# Substitutions in a nanobody against a DUF6504 domain-containing protein

The target is a DUF6504 domain-containing protein from a Bacillota bacterium.

Target sequence: MKVRQRQIEVLLDQQGEPASFSWPGQREVVAEIIDKWWEGGRWWAGEGEMIVYRLLTRRGGLYEIHFHSGEGTWWLDRVFD

Starting nanobody, numbered sequentially along the chain: QVQLAESGGGLVQPGGSLRLSCSASGGIYYFLLMGWYRQAPGKQRELVASIQIANPKYTNYADSVKGRFTISRDNVEKRVYLEMNNLKPEDTAVYYCNAKRFGEDYWGQGTQVTVSS

Computed backbone of the complex, before any changes:
């Protein structure tokens, strides 16, 4: 089931990686970063326009979120299952 | 090739104030987390303050500076600031801007802060 892109709030650990995220009325705590990659951006400068994370949460959910570097915003892209 | 540039260091008397500024060449929204570290001679570099760029209400401070220092970012997406009040001789150090993205650290050149009579 795909979720329409929704801006979310992400809390980071001290290494700058996602530790938890929320959307109205719900909080998810990250148990594991399954994968991360970037999409778009200036390849000659080693930059991605979006940093995408695939996350497993403590409740067992699998999510994809991204950081939009140009706007400084976080987005929920997909909820698996 | 993103570069951080610091300004605002200097010599100040105990009890005085300074405001440090850090700019990023591609704008601050390139980064997930920004902050300030400091290093006095013979000591390890230590975190002073950090701020989540996307959520600037989420800040972190070293215990030694809580209530005296404030980290913030501007609304035009160019700079992160460290406002340092009630400065003490033990705050004397080189202060470095730090930024984090995709598990990597970016550092400024450092700016000297000296608190002395």
């Amino acid at each position: 089931m795909k979720v329409r892109q929704r801006q979310i709030e992400v809390l980071l650990d001290q290494q700058g990686e996602p530790a938890s995220f929320s959307w109205p009325g719900q909080r998810e705590v990250v148990a594991e970063i399954i994968d991360k990659w970037w999409e778009g951006g200036r390849w000659w400068a080693g930059e991605g326009e979006m940093i995408v994370y695939r996350l497993l949460t403590r409740r067992g959910g699998l999510y994809e979120i991204h950081f939009h570097s140009g706007e400084g915003t976080w987005w929920l892209d997909r909820v698996f299952d | 090739q993103v570069q951080l540039a610091e300004s605002g260091g200097g010599l100040v008397q105990p009890g005085g104030s300074l405001r440090l500024s850090c700019s990023a060449s591609g704008g601050i929204y390139y980064f997930l987390l920004m902050g300030w570290y400091r290093q006095a001679p013979g000591k390890q570099r230590e975190l002073v303050a950090s701020i989540q760029i996307a959520n600037p209400k989420y800040t972190n401070y070293a215990d030694s500076v809580k209530g005296r220092f404030t980290i913030s970012r501007d609304n035009v997406e160019k700079r992160v600031y460290l406002e340092m009040n009630n400065l003490k001789p033990e705050d004397t150090a080189v202060y470095y801007c730090n930024a984090k993205r995709f598990g990597e650290d970016y550092w400024g050149q450092g700016t000297q802060v000296t608190v002395s009579s």

All structures and binding outcomes here come from prediction, and none has been measured.

## Step 1: Q52D

The Q52D variant, altered in CDR2, is predicted to associate far less readily than the starting nanobody, which remains the working design. Binder Q52 hydrogen-bonds to the backbone of target V10 and L12 and rests against L11 and L12. With D52, no reliable bound arrangement emerges. Aspartate is shorter, charged and lacks the amide's hydrogen-bond donor, so it probably serves this backbone poorly.

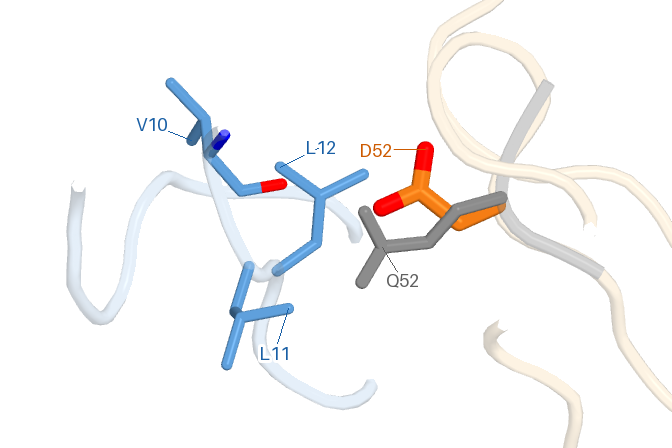
Q52D beside target V10, L11 and L12, with the old side chain gray, the new one orange and the target's residues blue. The close-ups each come from a single predicted structure, whose polar contacts are dashed; some don't hold up in repeat predictions, and the text doesn't count them.

## Step 2: L32S

The predicted outcome of L32S, in CDR1, is a loss of binding. Binder L32 lies against the rings of target F67 and W74, whereas the serine variant cannot be placed with confidence. A small polar side chain is probably a poor cover for this aromatic patch. L32 stays.

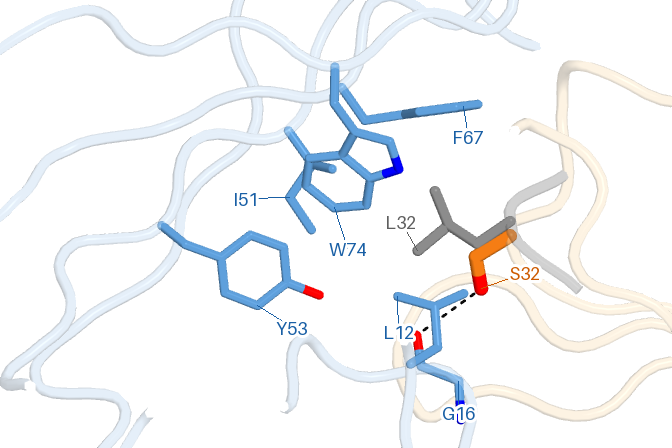
L32S among target residues including Y53, F67 and W74.

## Step 3: Y29R

With Y29R in CDR1, the binder is predicted to outperform the working design. Y29 leans on target E71 and G72, while R29 instead hydrogen-bonds to the backbone of G70. Arginine's long, flexible side chain ends in donors that suit an exposed loop carbonyl, which may explain the gain. Y29R is carried forward.

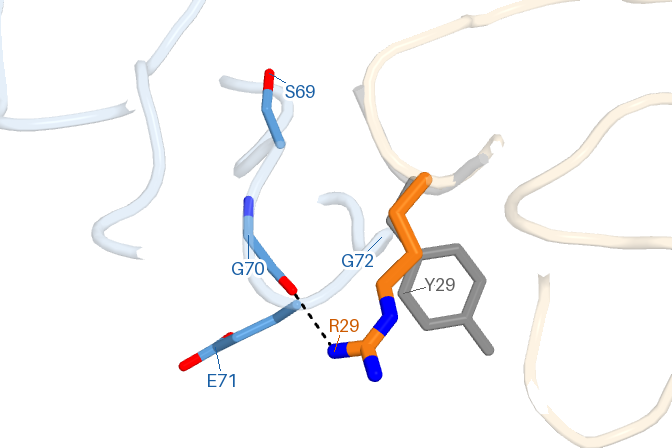
Y29R beside target S69, G70, E71 and G72.

## Step 4: Q52N

Predicted affinity for Q52N shows a steep decline from the working design, and Q52 stays. Asparagine keeps the amide but is one methylene shorter, and the variant finds no dependable placement. This suggests that the amide also needs glutamine's reach to meet the backbone of target V10 and L12.

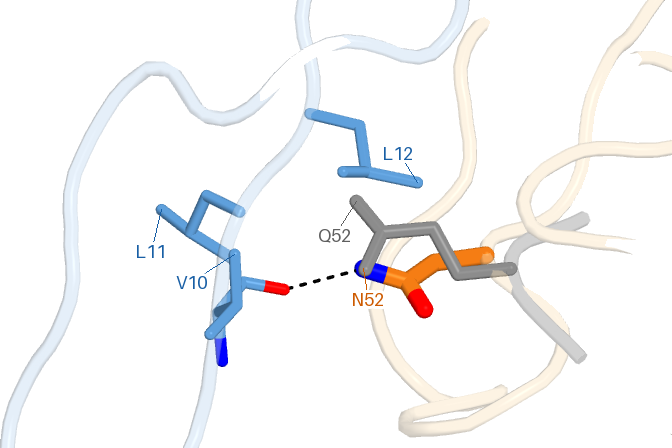
Q52N beside target V10, L11 and L12.

## Step 5: F31L and Q52I

The variant carrying F31L in CDR1 and Q52I in CDR2 is expected to associate far less readily, and neither substitution is kept. Binder F31 only grazes target F67, while isoleucine cannot reproduce the side-chain hydrogen bonds of Q52. Position 52 is the likelier cause, but the two changes come together and the resulting complex is too uncertain to interpret.

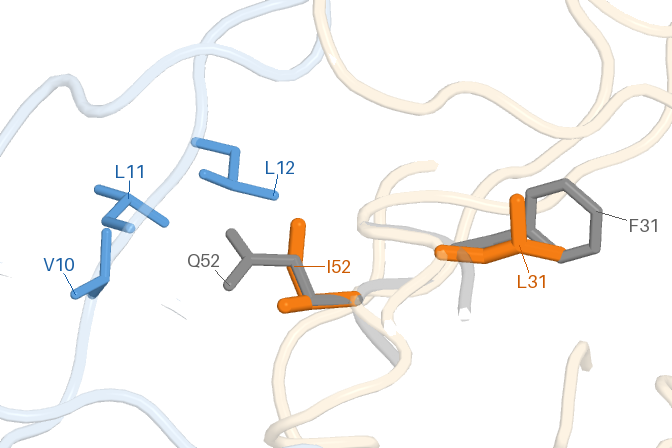
Q52I and F31L, with the variant laid onto the earlier design's pose and target V10, L11 and L12 drawn.

## Step 6: Q52W

The computed outcome of Q52W is a large loss of binding, so it is dropped. No convincing complex forms. Tryptophan offers plenty of surface, but its rigid ring probably cannot fit against target V10 to L12 and bond to the backbone as glutamine does.

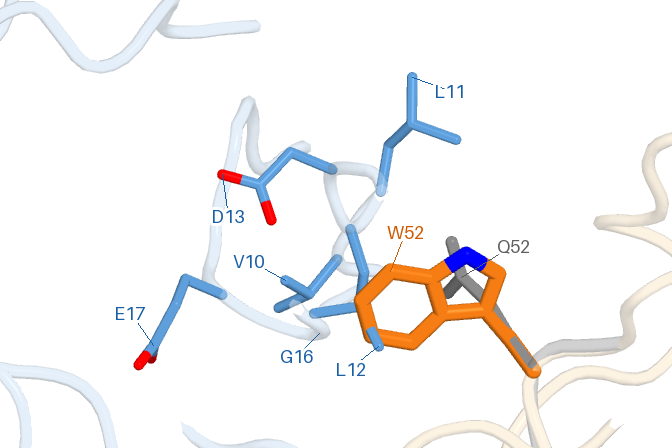
Q52W laid onto the earlier design's pose, near target V10 to D13, G16 and E17.

## Step 7: F102L

With F102L in CDR3, the modelled binder performs like the working design, which keeps F102. Phenylalanine sits against target K36, W37, W38 and I51. Leucine holds all of these but I51, and binder R101 also loses its hydrogen bond to target S69. This patch seems to accept a hydrophobic side chain without an aromatic ring.

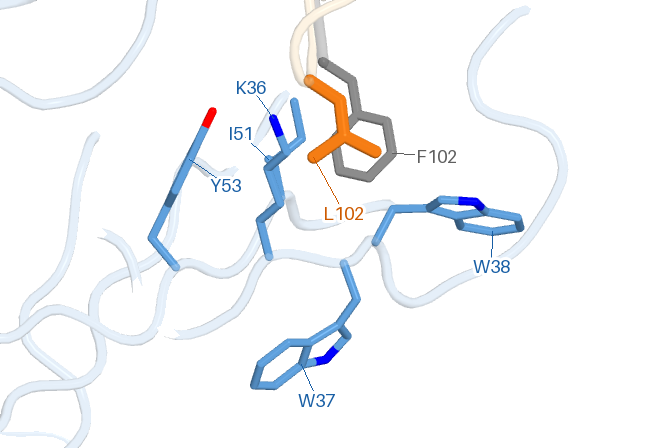
F102L beside target K36, W37, W38, I51 and Y53.

## Step 8: L33D

Predicted affinity falls sharply with L33D, in CDR1, and L33 stays. In the working design, the leucine nestles against Q14 and G16 in a target loop, but the variant has no trustworthy bound position. Covering a carboxylate means stripping away its water, a cost this site may not repay.

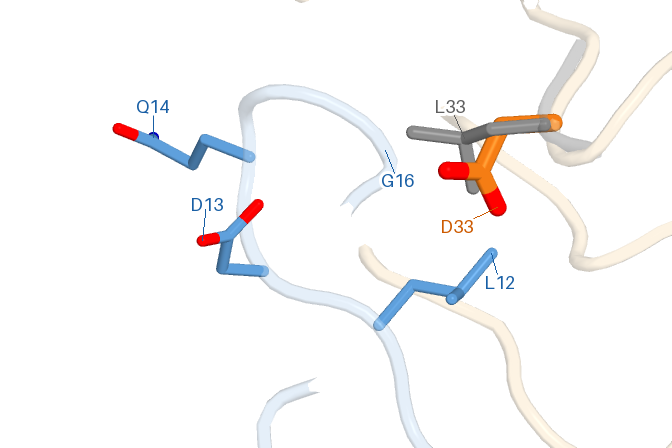
L33D laid onto the earlier design's pose, near target L12, D13, Q14 and G16.

## Step 9: Y58K

The Y58K variant, altered in CDR2, is predicted to associate less readily and is set aside. Binder Y58 hydrogen-bonds to target E9 and touches L11. Lysine keeps only the L11 contact, and binder K57 loses its salt bridge to E9. A new contact between binder K100 and target Q14 apparently does not compensate. Placing a positive charge near a glutamate does not guarantee that they pair.

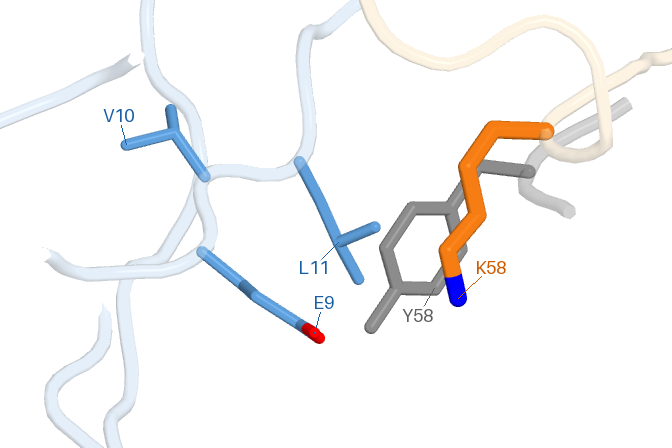
Y58K beside target E9, V10 and L11.

## Step 10: N55F

The predicted outcome of N55F, in CDR2, is a loss of binding, so N55 stays. In the working design, N55 only brushes target E9, V10 and W74. F55 presses against E9, as does binder P56, while the K57 salt bridge and Y58 hydrogen bond to E9 disappear. Trading a carboxylate's polar partners for nonpolar neighbours is a plausible reason for the loss.

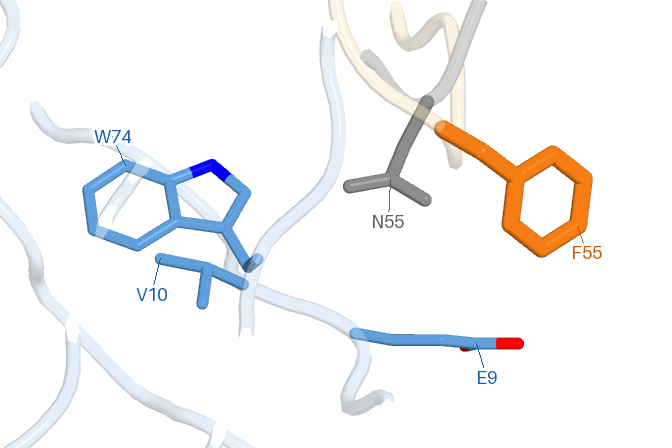
N55F beside target E9, V10 and W74.

## Step 11: L33S

With L33S, the binder is predicted to underperform the working design by a wide margin, and L33 is retained. The variant cannot be positioned reliably. Since neutral serine also fares badly, charge alone is unlikely to explain L33D. Both probably lack the nonpolar bulk that leucine sets against target Q14 and G16.

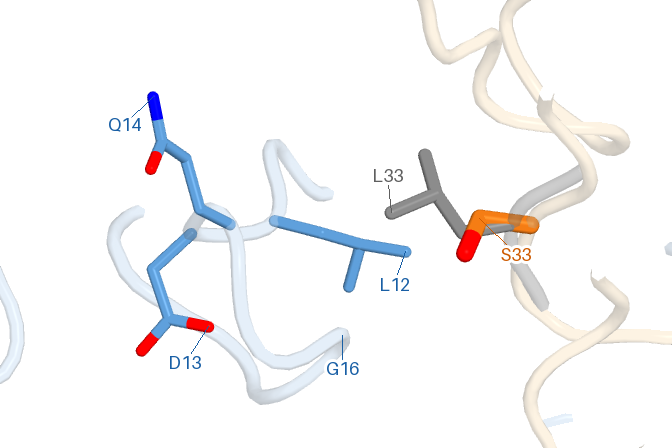
L33S laid onto the earlier design's pose, near target L12, D13, Q14 and G16.

## Step 12: L32P

Predicted affinity improves with L32P, which joins the working design. Proline preserves the contacts with target F67 and W74. Nearby, binder R29 gains a backbone-to-backbone hydrogen bond with target G70, and both R29 and Y30 settle against that residue. Unlike serine, proline keeps position 32 nonpolar, and its ring may also hold CDR1 in a shape that suits the target loop.

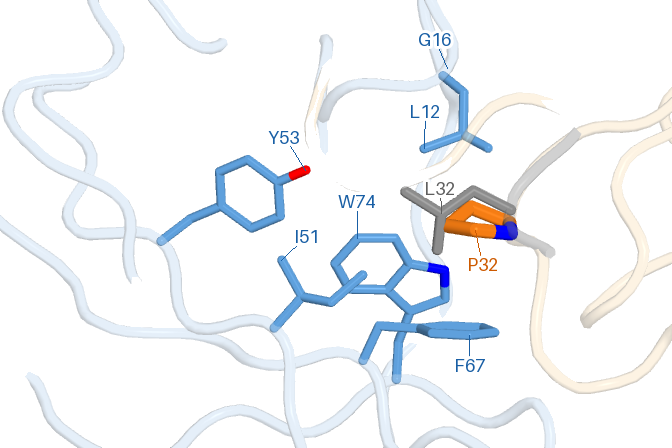
L32P among target residues including Y53, F67 and W74.

## Step 13: R29Y and Q52D

The variant combining R29Y and Q52D is expected to associate less readily, and neither substitution is kept. Y29 lies along target G70 to G72 but lacks the hydrogen bonds that R29 makes to G70. D52 touches target L12 without bonding to the backbone. Binder N55 gains a hydrogen bond to the V10 backbone, but binder Y30 leaves G70 and K57 loses its salt bridge to E9. The lost polar contacts fit the decline, though the contacts do not establish why it is milder than for Q52D in step 1.

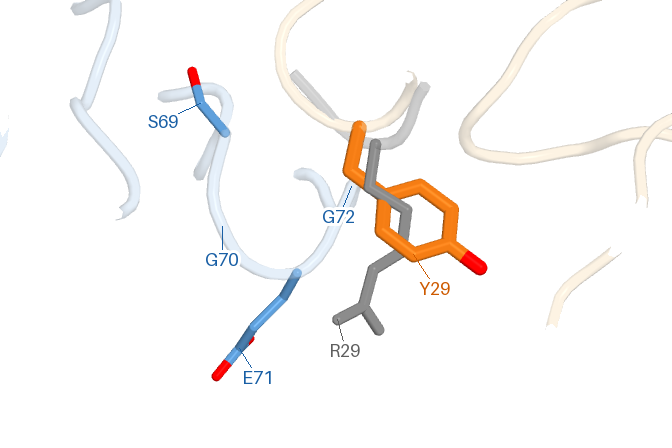
R29Y beside target S69, G70, E71 and G72.

## Step 14: Q52V

The computed outcome of Q52V is a large loss of binding, and Q52 stays. The variant yields no credible complex. Valine is short, branched and nonpolar, so it offers neither the reach nor the amide that the backbone of target V10 and L12 appears to need.

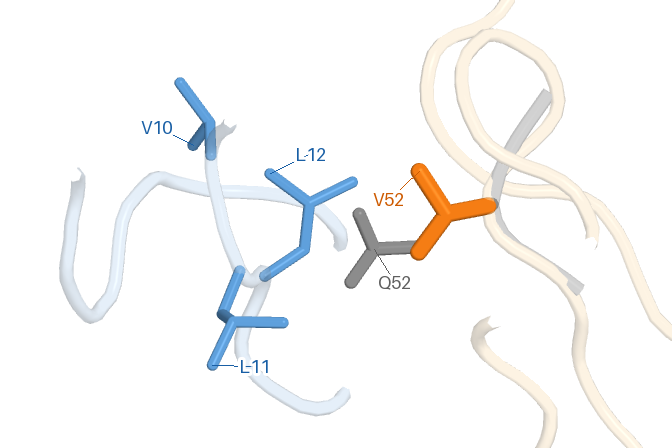
Q52V laid onto the earlier design's pose, near target V10, L11 and L12.

## Step 15: Q52D and G103S

With Q52D and the CDR3 substitution G103S, the modelled binder falls far short of the working design, and both are dropped. Where G103 merely skims target E17 and K36, S103 hydrogen-bonds to them. D52 again keeps only a contact with target L12. Binder R29 gains a bond to the backbone of target E71 but loses its backbone-to-backbone bond with G70. The new bonds seem unable to make up for losing Q52, although the effect of G103S alone is unknown.

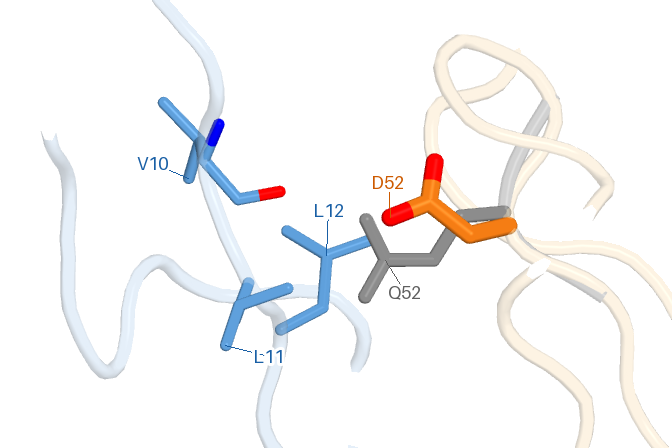
Q52D beside target V10, L11 and L12.

## Step 16: Y30G and F102M

Predicted affinity improves with Y30G in CDR1 and F102M in CDR3, and both are carried forward. Y30 rests on target S69 and G70, whereas G30 forms a backbone-to-backbone hydrogen bond with S69, perhaps helped by glycine's flexibility. M102 covers target K36, W37, W38 and I51, as F102 does. The gain comes even though binder R29 loses its backbone-to-backbone bond with G70 and binder R101 lets go of I51 and S69. Neither substitution is tried alone, so the credit belongs to the pair.

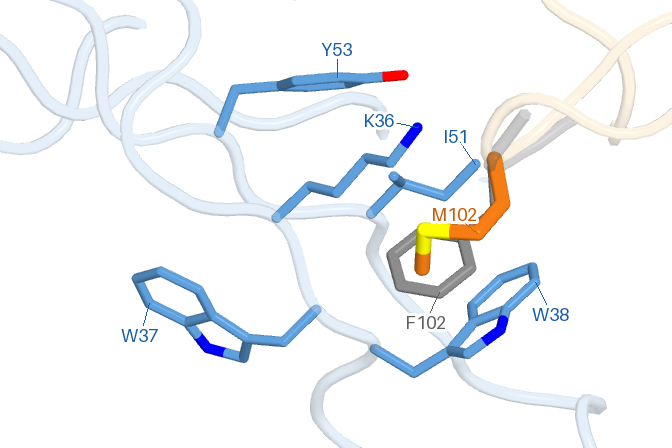
F102M beside target K36, W37, W38, I51 and Y53.

## The design with Y29R, Y30G, L32P and F102M

The best design overall carries these four substitutions. It is predicted to bind far better than the starting nanobody, and its interface is modelled with confidence.

Final sequence: QVQLAESGGGLVQPGGSLRLSCSASGGIRGFPLMGWYRQAPGKQRELVASIQIANPKYTNYADSVKGRFTISRDNVEKRVYLEMNNLKPEDTAVYYCNAKRMGEDYWGQGTQVTVSS

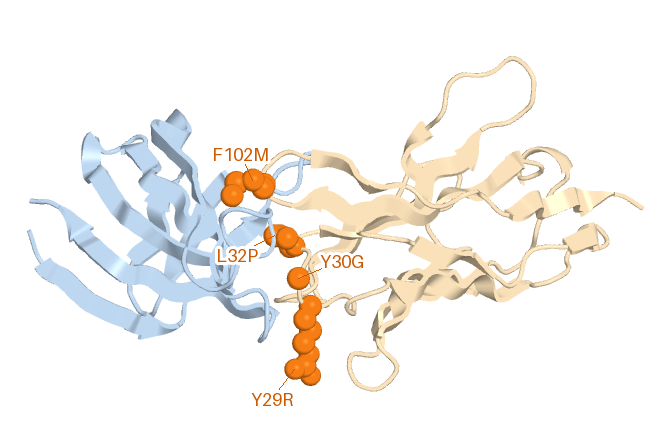
The whole final complex, with the target pale blue, the binder pale orange and the side chains that differ from the start as orange spheres.

## What this target wants from a binder

The predictions most consistently favor glutamine at binder position 52, where its amide reaches the backbone of target V10 and L12. Every variant with a shorter, bulkier or nonpolar residue there fares worse.

In CDR1, they favor leucine at 33 against target L12, Q14 and G16, and a nonpolar residue at 32 against F67 and W74, with proline the best tried. Small polar replacements are disfavored at both. Arginine is preferred to tyrosine at 29, beside target G70 and E71. Glycine at 30 bonds to the target's S69 backbone, but is supported only in combination with M102.

In CDR3, position 102 suits a sizeable hydrophobic side chain against target K36 to W38, and it need not be aromatic. In CDR2, the predictions favor keeping K57 and Y58 as polar partners of target E9, and avoiding nearby substitutions that add charge or bulk at the expense of those bonds.